Mutating a nanobody against Helicobacter shikimate kinase

This site on shikimate kinase, from an unclassified Helicobacter, mixed oily side chains with charges of both signs. A binder had to cover leucines and phenylalanines without stranding the neighbouring lysines, arginines and glutamates away from water or a partner. All structures described here, and every rise, fall or standstill in binding, were computed rather than measured.

The target sequence: MKNIVLIGFMGSGKTTIGAHLAKYTGSYLIDTDMLIATQNSQSIKSIFENYGEEYFRKLEAHFIEWAQKSIQNAIIATGGGMPIYNQVKNMGKVFYLKIDFEAIQKRLTQAELASRPLFSNVQKTYELYKCRQDLYAQSADIVIEANQPIDKIVLEILKHTL

The starting nanobody: EVQLVESGGGLVQPGGSLRLSCAASGFPIRLHEMAWFRQAPGKEREGVSGISAGGSSTYYADSVKGRFTISSDNAKNTVYLQMNSLRPEDTAVYYCARDSFDVESDGGISDKYYWGKGTLVTVSS

The two are predicted to dock like this:
């Protein structure tokens, strides 16, 4: 089985759906943000603060290169920026978990809702969501509607793998 | 490396026009909010105009609405500020900025901007 690669905006269920896929297939889930954070002994936020965004994007690129050469039969749940800055199709068959912005909006914290000088945080999130939707679709082999029960999403993904 | 290089500032008479450019490198401008800020002598830096990630929305401070136009050229990775009907109160150092807002990274929203070095605009007789 080629690797199953999950992409999508926050709130799309990449890790949760990935865990169910791993259970059904007898495989393992790799959450790329968690793996990078663990390997660097610090959170993604701390990496950005201490080393900057460019450094983090290099860590993502390194993971993709390693995964392309070194792993198979895995479920890979990507960080939201990974498909934006990198070619994720190198890692396996790519599924875009598409979800409505209303689901994203419910996940915002008070800090994430705080106003900024030019655009509100809700407005900024909506613009990123719109901007990234087409990029996720272009990066994917299959688009999956994620507003469905988890079992149905899992079966739909598995149908496209065999 | 994220870099922002402003150009196009200079001395201009009231009522005149200038076009500022911000050449960006290290990231594609279409994926990030880009903005112009300005700082007049003895004053705090203030937002002037912004263009959203993907380019679908623009913002203008009330003091510049109808006179300034922000735009972008993704192929040149450059943001522009067309400044018309300039007034002495528009005299400032103008800074290009990239927002570091990203709700998808673990740990939440960043509050930081990446800044250019600025370009001086003087509006005077």
């Amino acid at each position: 089985m080629k690797n199953i690669v999950l992409i999508g905006f926050m709130g799309s269920g990449k890790t949760t759906i990935g865990a169910h896929l791993a259970k059904y297939t007898g495989s393992y889930l790799i959450d790329t943000d968690m793996l990078i954070a663990t390997q660097n002994s610090q959170s993604i936020k701390s990496i950005f603060e201490n080393y900057g965004e460019e450094y983090f994007r290099k860590l993502e690129a390194h993971f993709i290169e390693w995964a392309q050469k070194s792993i198979q039969n895995a479920i890979i749940a990507t960080g939201g920026g990974m498909p934006i800055y990198n070619q994720v199709k190198n890692m396996g068959k790519v599924f875009y978990l598409k979800i409505d912005f209303e689901a994203i909006q419910k996940r915002l914290t008070q800090a994430e809702l705080a106003s900024r000088p030019l655009f509100s945080n809700v407005q900024k999130t909506y613009e990123l969501y719109k901007c990234r939707q087409d990029l996720y679709a272009q990066s994917a082999d299959i688009v999956i509607e994620a507003n469905q029960p988890i079992d149905k999403i899992v079966l739909e993904i598995l149908k496209h793998t065999l | 490396e994220v870099q922002l290089v402003e150009s196009g500032g200079g001395l201009v008479q009231p009522g005149g026009s200038l076009r500022l450019s911000c050449a960006a490198s290290g990231f594609p401008i279409r994926l990030h909010e880009m903005a112009w800020f300005r700082q007049a002598p003895g004053k705090e830096r203030e937002g002037v105009s912004g263009i959203s990630a993907g380019g679908s929305s623009t913002y203008y401070a009330d003091s510049v609405k109808g006179r300034f136009t922000i735009s972008s050229d993704n192929a040149k990775n450059t943001v522009y500020l067309q400044m018309n009907s300039l007034r002495p109160e528009d005299t400032a150092v103008y800074y290009c900025a990239r927002d570091s807002f990203d709700v998808e990274s673990d740990g939440g929203i960043s509050d930081k901007y990446y800044w250019g070095k600025g370009t001086l605009v003087t509006v005077s007789s």

Residues are numbered sequentially along each chain, not by an antibody scheme. Every mutation was in the binder, and each mutant was built on and compared with the baseline, the best design up to that point.

The first mutant combined His32→Tyr, Glu104→Asp and Ile109→Asn, and was predicted to leave binding about unchanged. In CDR1, Tyr32 kept the hydrogen bond to target Tyr85, added one to target Glu53 and lay against both. In CDR3, the shorter Asp104 preserved the salt bridge to target Arg132, while Asn109 gave up most of the contact with target Glu112. Gains and losses may have cancelled, and the baseline stayed.

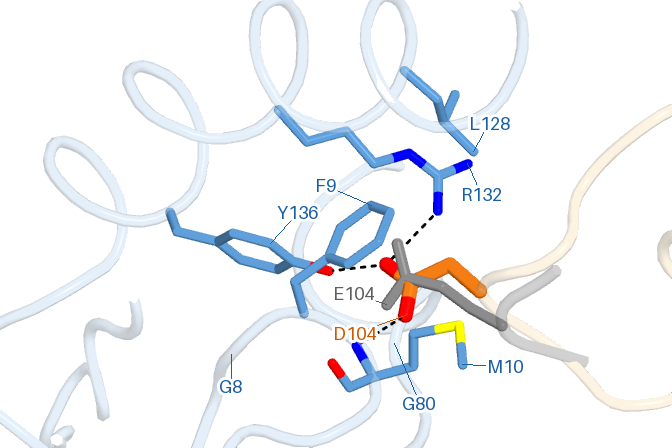
Glu104→Asp near target Phe9, Met10, Arg132 and Tyr136, with the old side chain gray, the new one orange and target residues blue. Dashes in these pictures mark polar contacts in a single prediction; the description keeps to bonds found in a majority of the models.

Glu33→Ser, alone, was predicted to diminish binding sharply. This CDR1 glutamate had rested on target Phe119 and formed a salt bridge with target Lys124. Serine has neither the reach nor the charge for those roles, which probably explains why the mutant could not be placed reliably on the target.

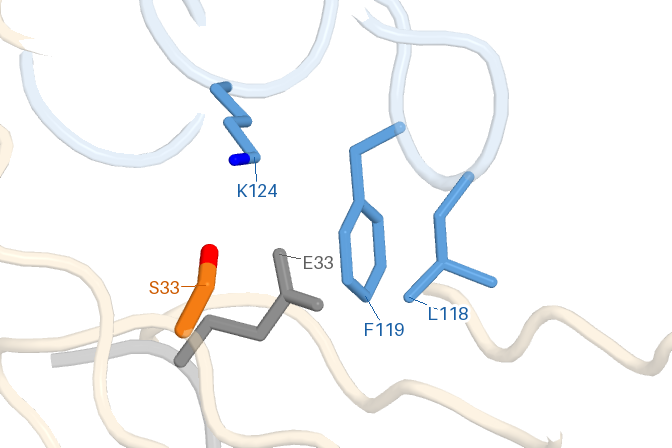
Glu33→Ser beside target Leu118, Phe119 and Lys124.

His32→Val, Arg98→His and Asp111→Tyr together came out behind in the prediction. Val32 lost the hydrogen bond to target Tyr85, and His98 in CDR3 reduced a salt bridge with target Glu53 to a hydrogen bond. Tyr111 found new packing against target Lys124 and Leu128, but the binder shifted, and its Ser57 let go of target Glu127. The new contacts apparently did not repay the lost ones.

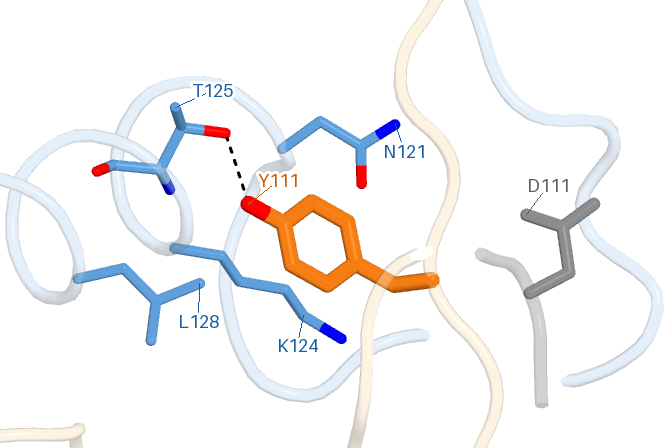
Asp111→Tyr near target Lys124, Thr125 and Leu128, with the old binder laid onto the new pose.

With Arg98→Ala, Asp99→Tyr and Phe101→Arg, the nanobody was expected to be a far weaker binder. No dependable pose emerged. These CDR3 changes removed salt bridges to target Glu53 and Lys124, along with a ring that had lain against target Asn121, Lys124, Thr125 and Leu128. Any of these losses could have been responsible.

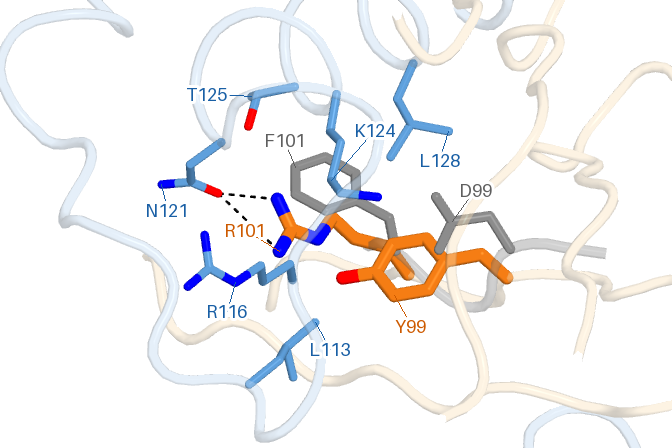
Phe101→Arg and Asp99→Tyr near target Arg116, Lys124 and Leu128.

Ala53→Trp, Phe101→Asp and Asp111→Glu gave a large predicted loss, with the binding geometry left uncertain. Ala53 in CDR2 had only grazed target Glu127, Leu128 and Cys131, but tryptophan may have needed more room than was available. Aspartate was also a poor chemical match for the partly oily surface under Phe101.

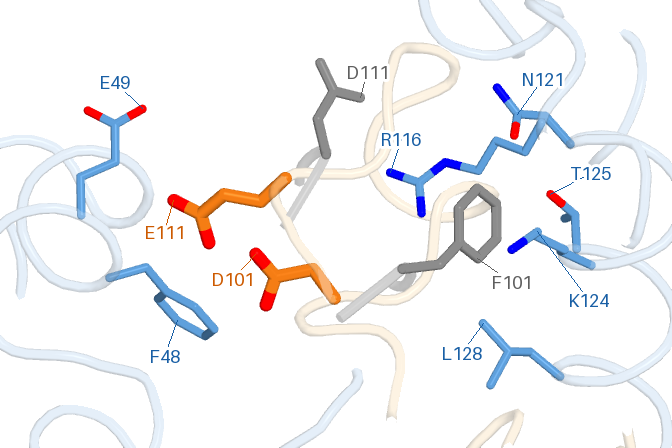
Phe101→Asp and Asp111→Glu near target Arg116, Lys124 and Leu128, with the mutant laid onto the earlier design's pose.

The combination of Leu31→Tyr, Glu33→Arg and Tyr113→Gln was predicted to be very harmful. It yielded no trustworthy complex. Leu31 in CDR1 had nestled against target Ile84 and Tyr85, whereas Tyr113 in CDR3 had made little contact. The charge reversal was a plausible culprit, since arginine would be expected to repel target Lys124.

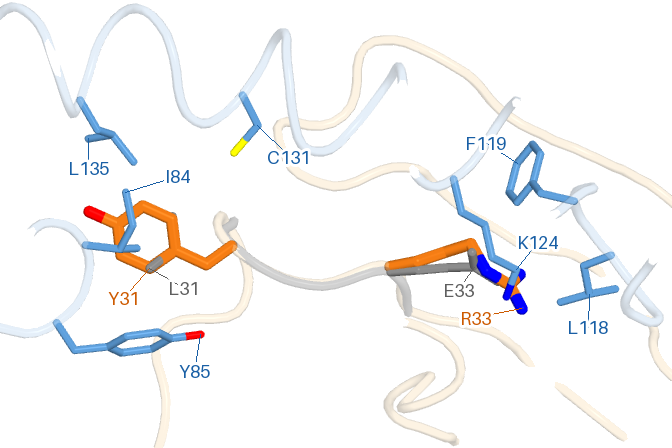
Leu31→Tyr and Glu33→Arg near target Ile84, Tyr85, Phe119 and Lys124, with the mutant laid onto the earlier design's pose.

Glu33→Ala, Phe101→Leu and Lys112→Gln came out far behind in the prediction, without a settled pose. Lys112 in CDR3 had only brushed the target, and leucine kept position 101 hydrophobic. Alanine, however, could not pair with target Lys124. Because removing Glu33 had been enough on its own for a large drop, this mutant said little about the other changes.

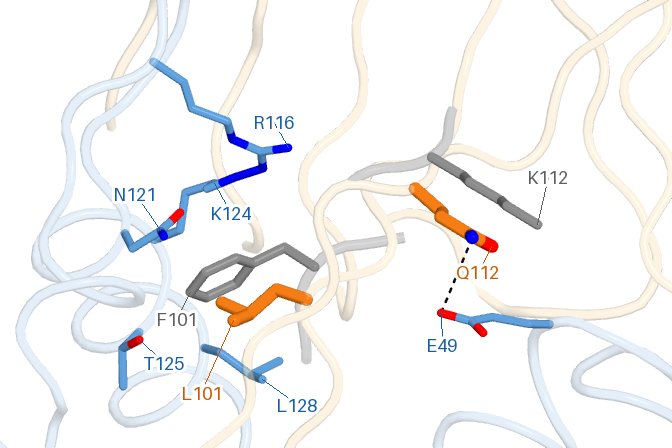
Phe101→Leu and Lys112→Gln near target Glu49, Arg116, Lys124 and Leu128.

Ser57→Trp, Val103→Met and Glu104→Tyr were together predicted to diminish binding greatly. The small Ser57 in CDR2 had hydrogen-bonded to target Glu127, while Val103 and Glu104 had sat against target Phe9 and Met10. Enlarging all three may have crowded the interface, and tyrosine could not keep the salt bridge to target Arg132. The mutant's placement was too uncertain to tell.

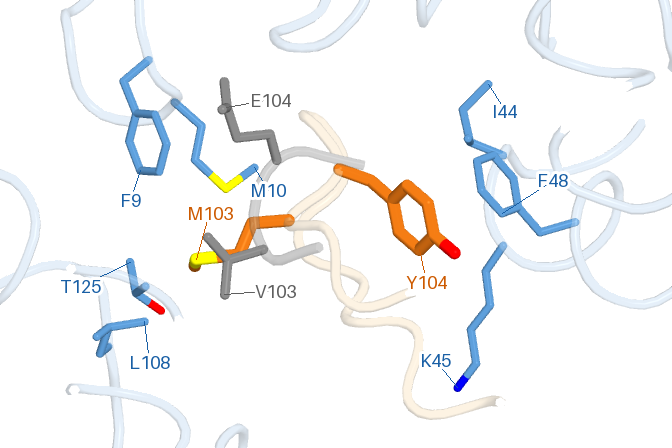
Glu104→Tyr and Val103→Met near target Phe9, Met10, Lys45 and Phe48.

A mutant carrying Arg98→Gly, Phe101→Asp and Glu104→Trp was expected to be a much weaker binder. It surrendered the charge pairs with target Glu53 and Arg132 as well as the ring at 101, and no convincing pose was found. Glycine may also have loosened the base of CDR3.

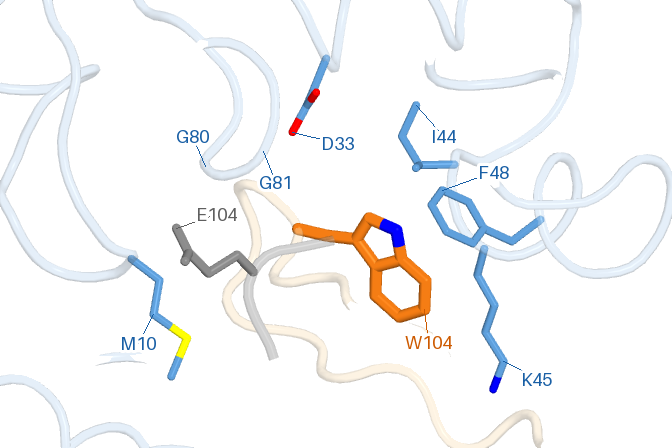
Glu104→Trp near target Met10, Asp33, Ile44 and Phe48.

Phe101→Lys, by itself, produced a steep predicted loss. This isolated a position previously changed only in combinations. A flat ring against target Lys124 and Leu128 became a flexible, positively charged chain, and the complex could no longer be modelled with confidence. Lost packing and repulsion from the target lysine were both likely causes.

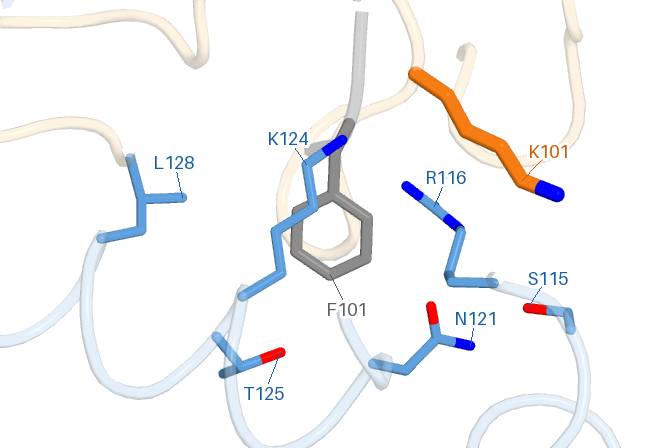
Phe101→Lys among target Arg116, Asn121, Lys124 and Leu128.

His32→Tyr, Asp102→Tyr and Ser110→Thr were jointly predicted to boost binding. Tyr32 again engaged target Glu53 and Tyr85. In CDR3, position 102 traded salt bridges with target Arg57 and Arg132 for packing against target Ile44 and Phe48 and a hydrogen bond to target Asp33. Position 110 exchanged a backbone hydrogen bond with target Arg116 for contact with target Lys45 and Phe48. Covering this hydrophobic patch may have outweighed the lost charge pairs, though no single mutation could be credited. This mutant became the baseline.

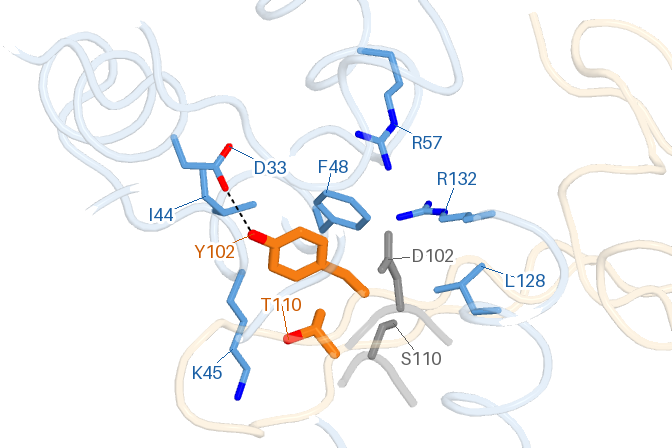
Asp102→Tyr and Ser110→Thr near target Ile44, Lys45, Phe48 and Arg57.

Tyr32→Arg, Asp99→Glu and Ile109→Lys were predicted to be strongly harmful, and the pose became unreliable. Arginine removed the ring lying on target Glu53 and Tyr85, while lysine put a charge where isoleucine now touched target Asn121. Even the conservative Glu99 might have misaligned the salt bridge to target Lys124.

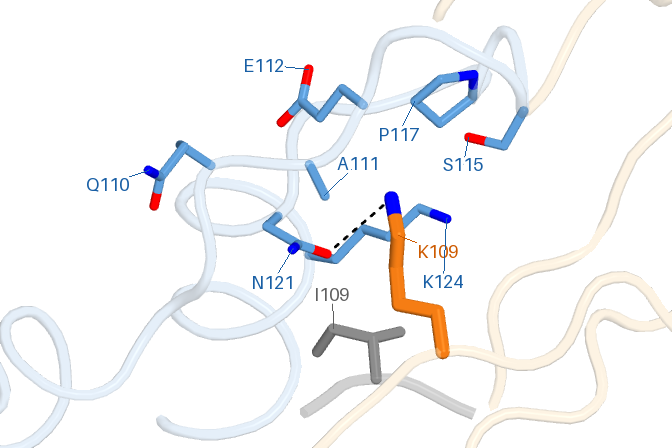
Ile109→Lys near target Ala111, Glu112, Asn121 and Lys124.

The single mutation Asp111→Ser came out ahead in the prediction. In the baseline, Asp111 had formed salt bridges with target Arg116 and Lys124, whereas serine only skimmed target Leu113, Ala114 and Lys124. Binder Ile109 gained contact with target Ala111, but the contacts did not readily explain the improvement. Perhaps a small neutral residue cost less to shield from water. Ser111 was carried forward.

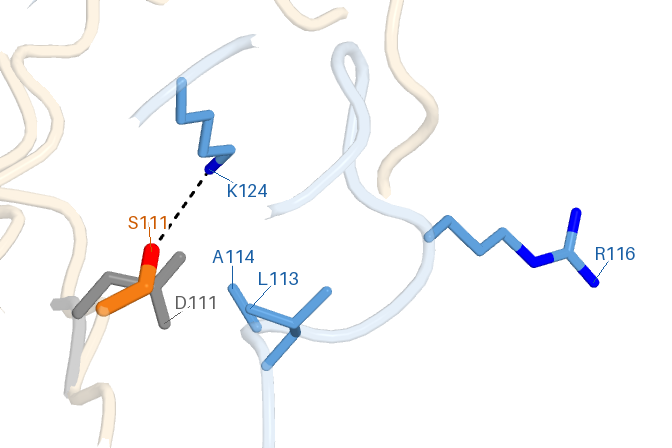
Asp111→Ser beside target Leu113, Ala114, Arg116 and Lys124.

Adding Phe101→Tyr, Glu104→Asp and Ile109→Asn gave a predicted gain. Tyr101 kept the ring's packing, reached target Leu113, and hydrogen-bonded to target Thr125 and the backbone of target Asn121. Asn109 made hydrogen bonds with the backbone of target Thr109 and Glu112. Position 104, by now peripheral, hardly touched the target before or after. The new hydrogen bonds probably helped, although the mutations at 104 and 109 had earlier been part of a neutral combination, so their value may have depended on context. All three entered the baseline.

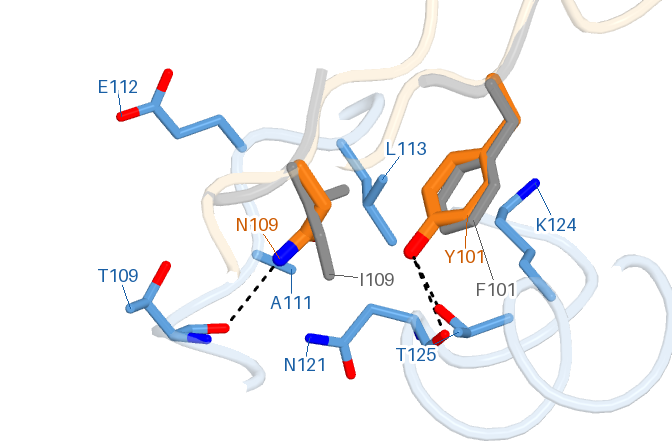
Ile109→Asn and Phe101→Tyr near target Thr109, Glu112, Asn121 and Thr125.

Tyr59→Val, Tyr102→Ser and Asp104→Leu brought a large predicted loss. Val59 in CDR2 still met target Leu118 and Phe119, but with a smaller side chain. Ser102 kept contact with target Phe48 while losing target Ile44 and Lys45. Leu104 picked up that lysine, yet binder Phe37 left target Leu118 and hydrogen bonds to target Arg107 and Thr109 disappeared. Shrinking both aromatics likely left the hydrophobic patches poorly covered.

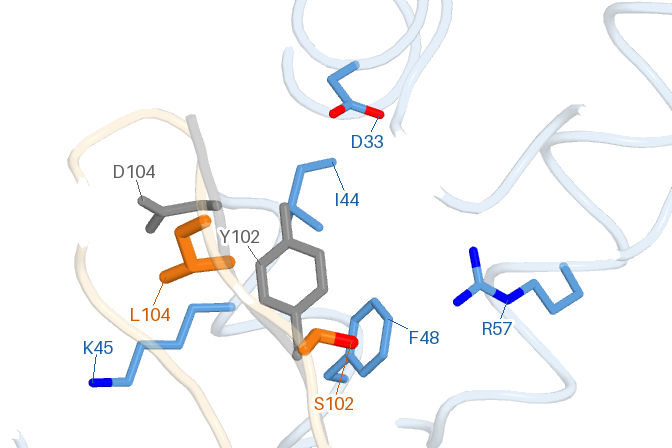
Tyr102→Ser and Asp104→Leu near target Ile44, Lys45 and Phe48.

With Ser52→Gly, Tyr59→Phe and Ser100→Asp, the design was expected to be a far weaker binder, and no credible pose resulted. Phe59 retained a ring, but glycine removed a CDR2 hydroxyl where Ser52 had bonded to target Glu127. In CDR3, Ser100 had hydrogen-bonded to target Glu53, so aspartate probably set like charges against each other.

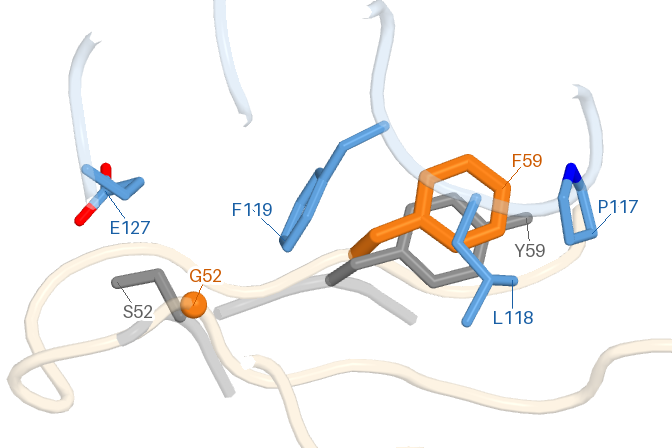
Tyr59→Phe and Ser52→Gly near target Leu118, Phe119 and Glu127.

The best design overall carried His32→Tyr, Phe101→Tyr, Asp102→Tyr, Glu104→Asp, Ile109→Asn, Ser110→Thr and Asp111→Ser. Its interface was modelled with confidence, and it was expected to be a much stronger binder than the starting nanobody.

Its sequence: EVQLVESGGGLVQPGGSLRLSCAASGFPIRLYEMAWFRQAPGKEREGVSGISAGGSSTYYADSVKGRFTISSDNAKNTVYLQMNSLRPEDTAVYYCARDSYYVDSDGGNTSKYYWGKGTLVTVSS

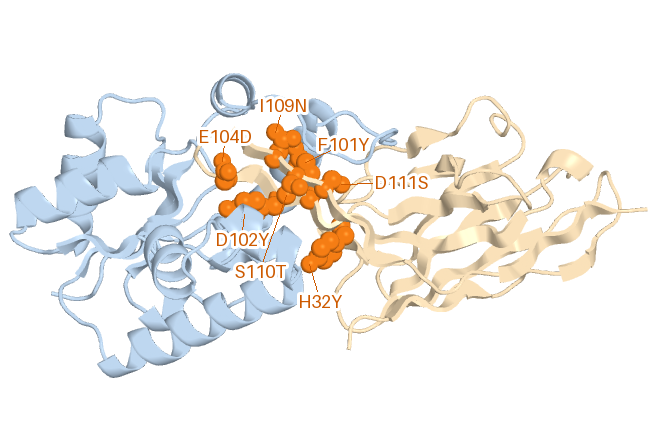
The whole final complex, with the target pale blue, the binder pale orange and side chains that differ from the start as orange spheres.

The predictions favored aromatic cover secured by well-placed polar groups. The clearest evidence came from single mutations, which supported glutamate at binder position 33, facing target Lys124 and Phe119, a ring at 101, and small, neutral serine over aspartate at 111. Combinations supported tyrosine at 101 near target Thr125, at 32 against target Glu53 and Tyr85, and at 102 over target Ile44 and Phe48, along with Asn109 and Thr110.

The best design also kept Leu31 on target Ile84, Phe37 and Tyr59 on the patch around target Leu118, Arg98 opposite target Glu53 and Glu54, and Asp99 opposite target Lys124. Its serines at 52, 56 and 57 bonded to target Glu127, and Ser100 to target Glu53. The predictions argued against losing the acid at 33 or placing a charge at 101 and, less directly, against shrinking the interface aromatics, crowding CDR2 with tryptophan or setting an acid beside target Glu53.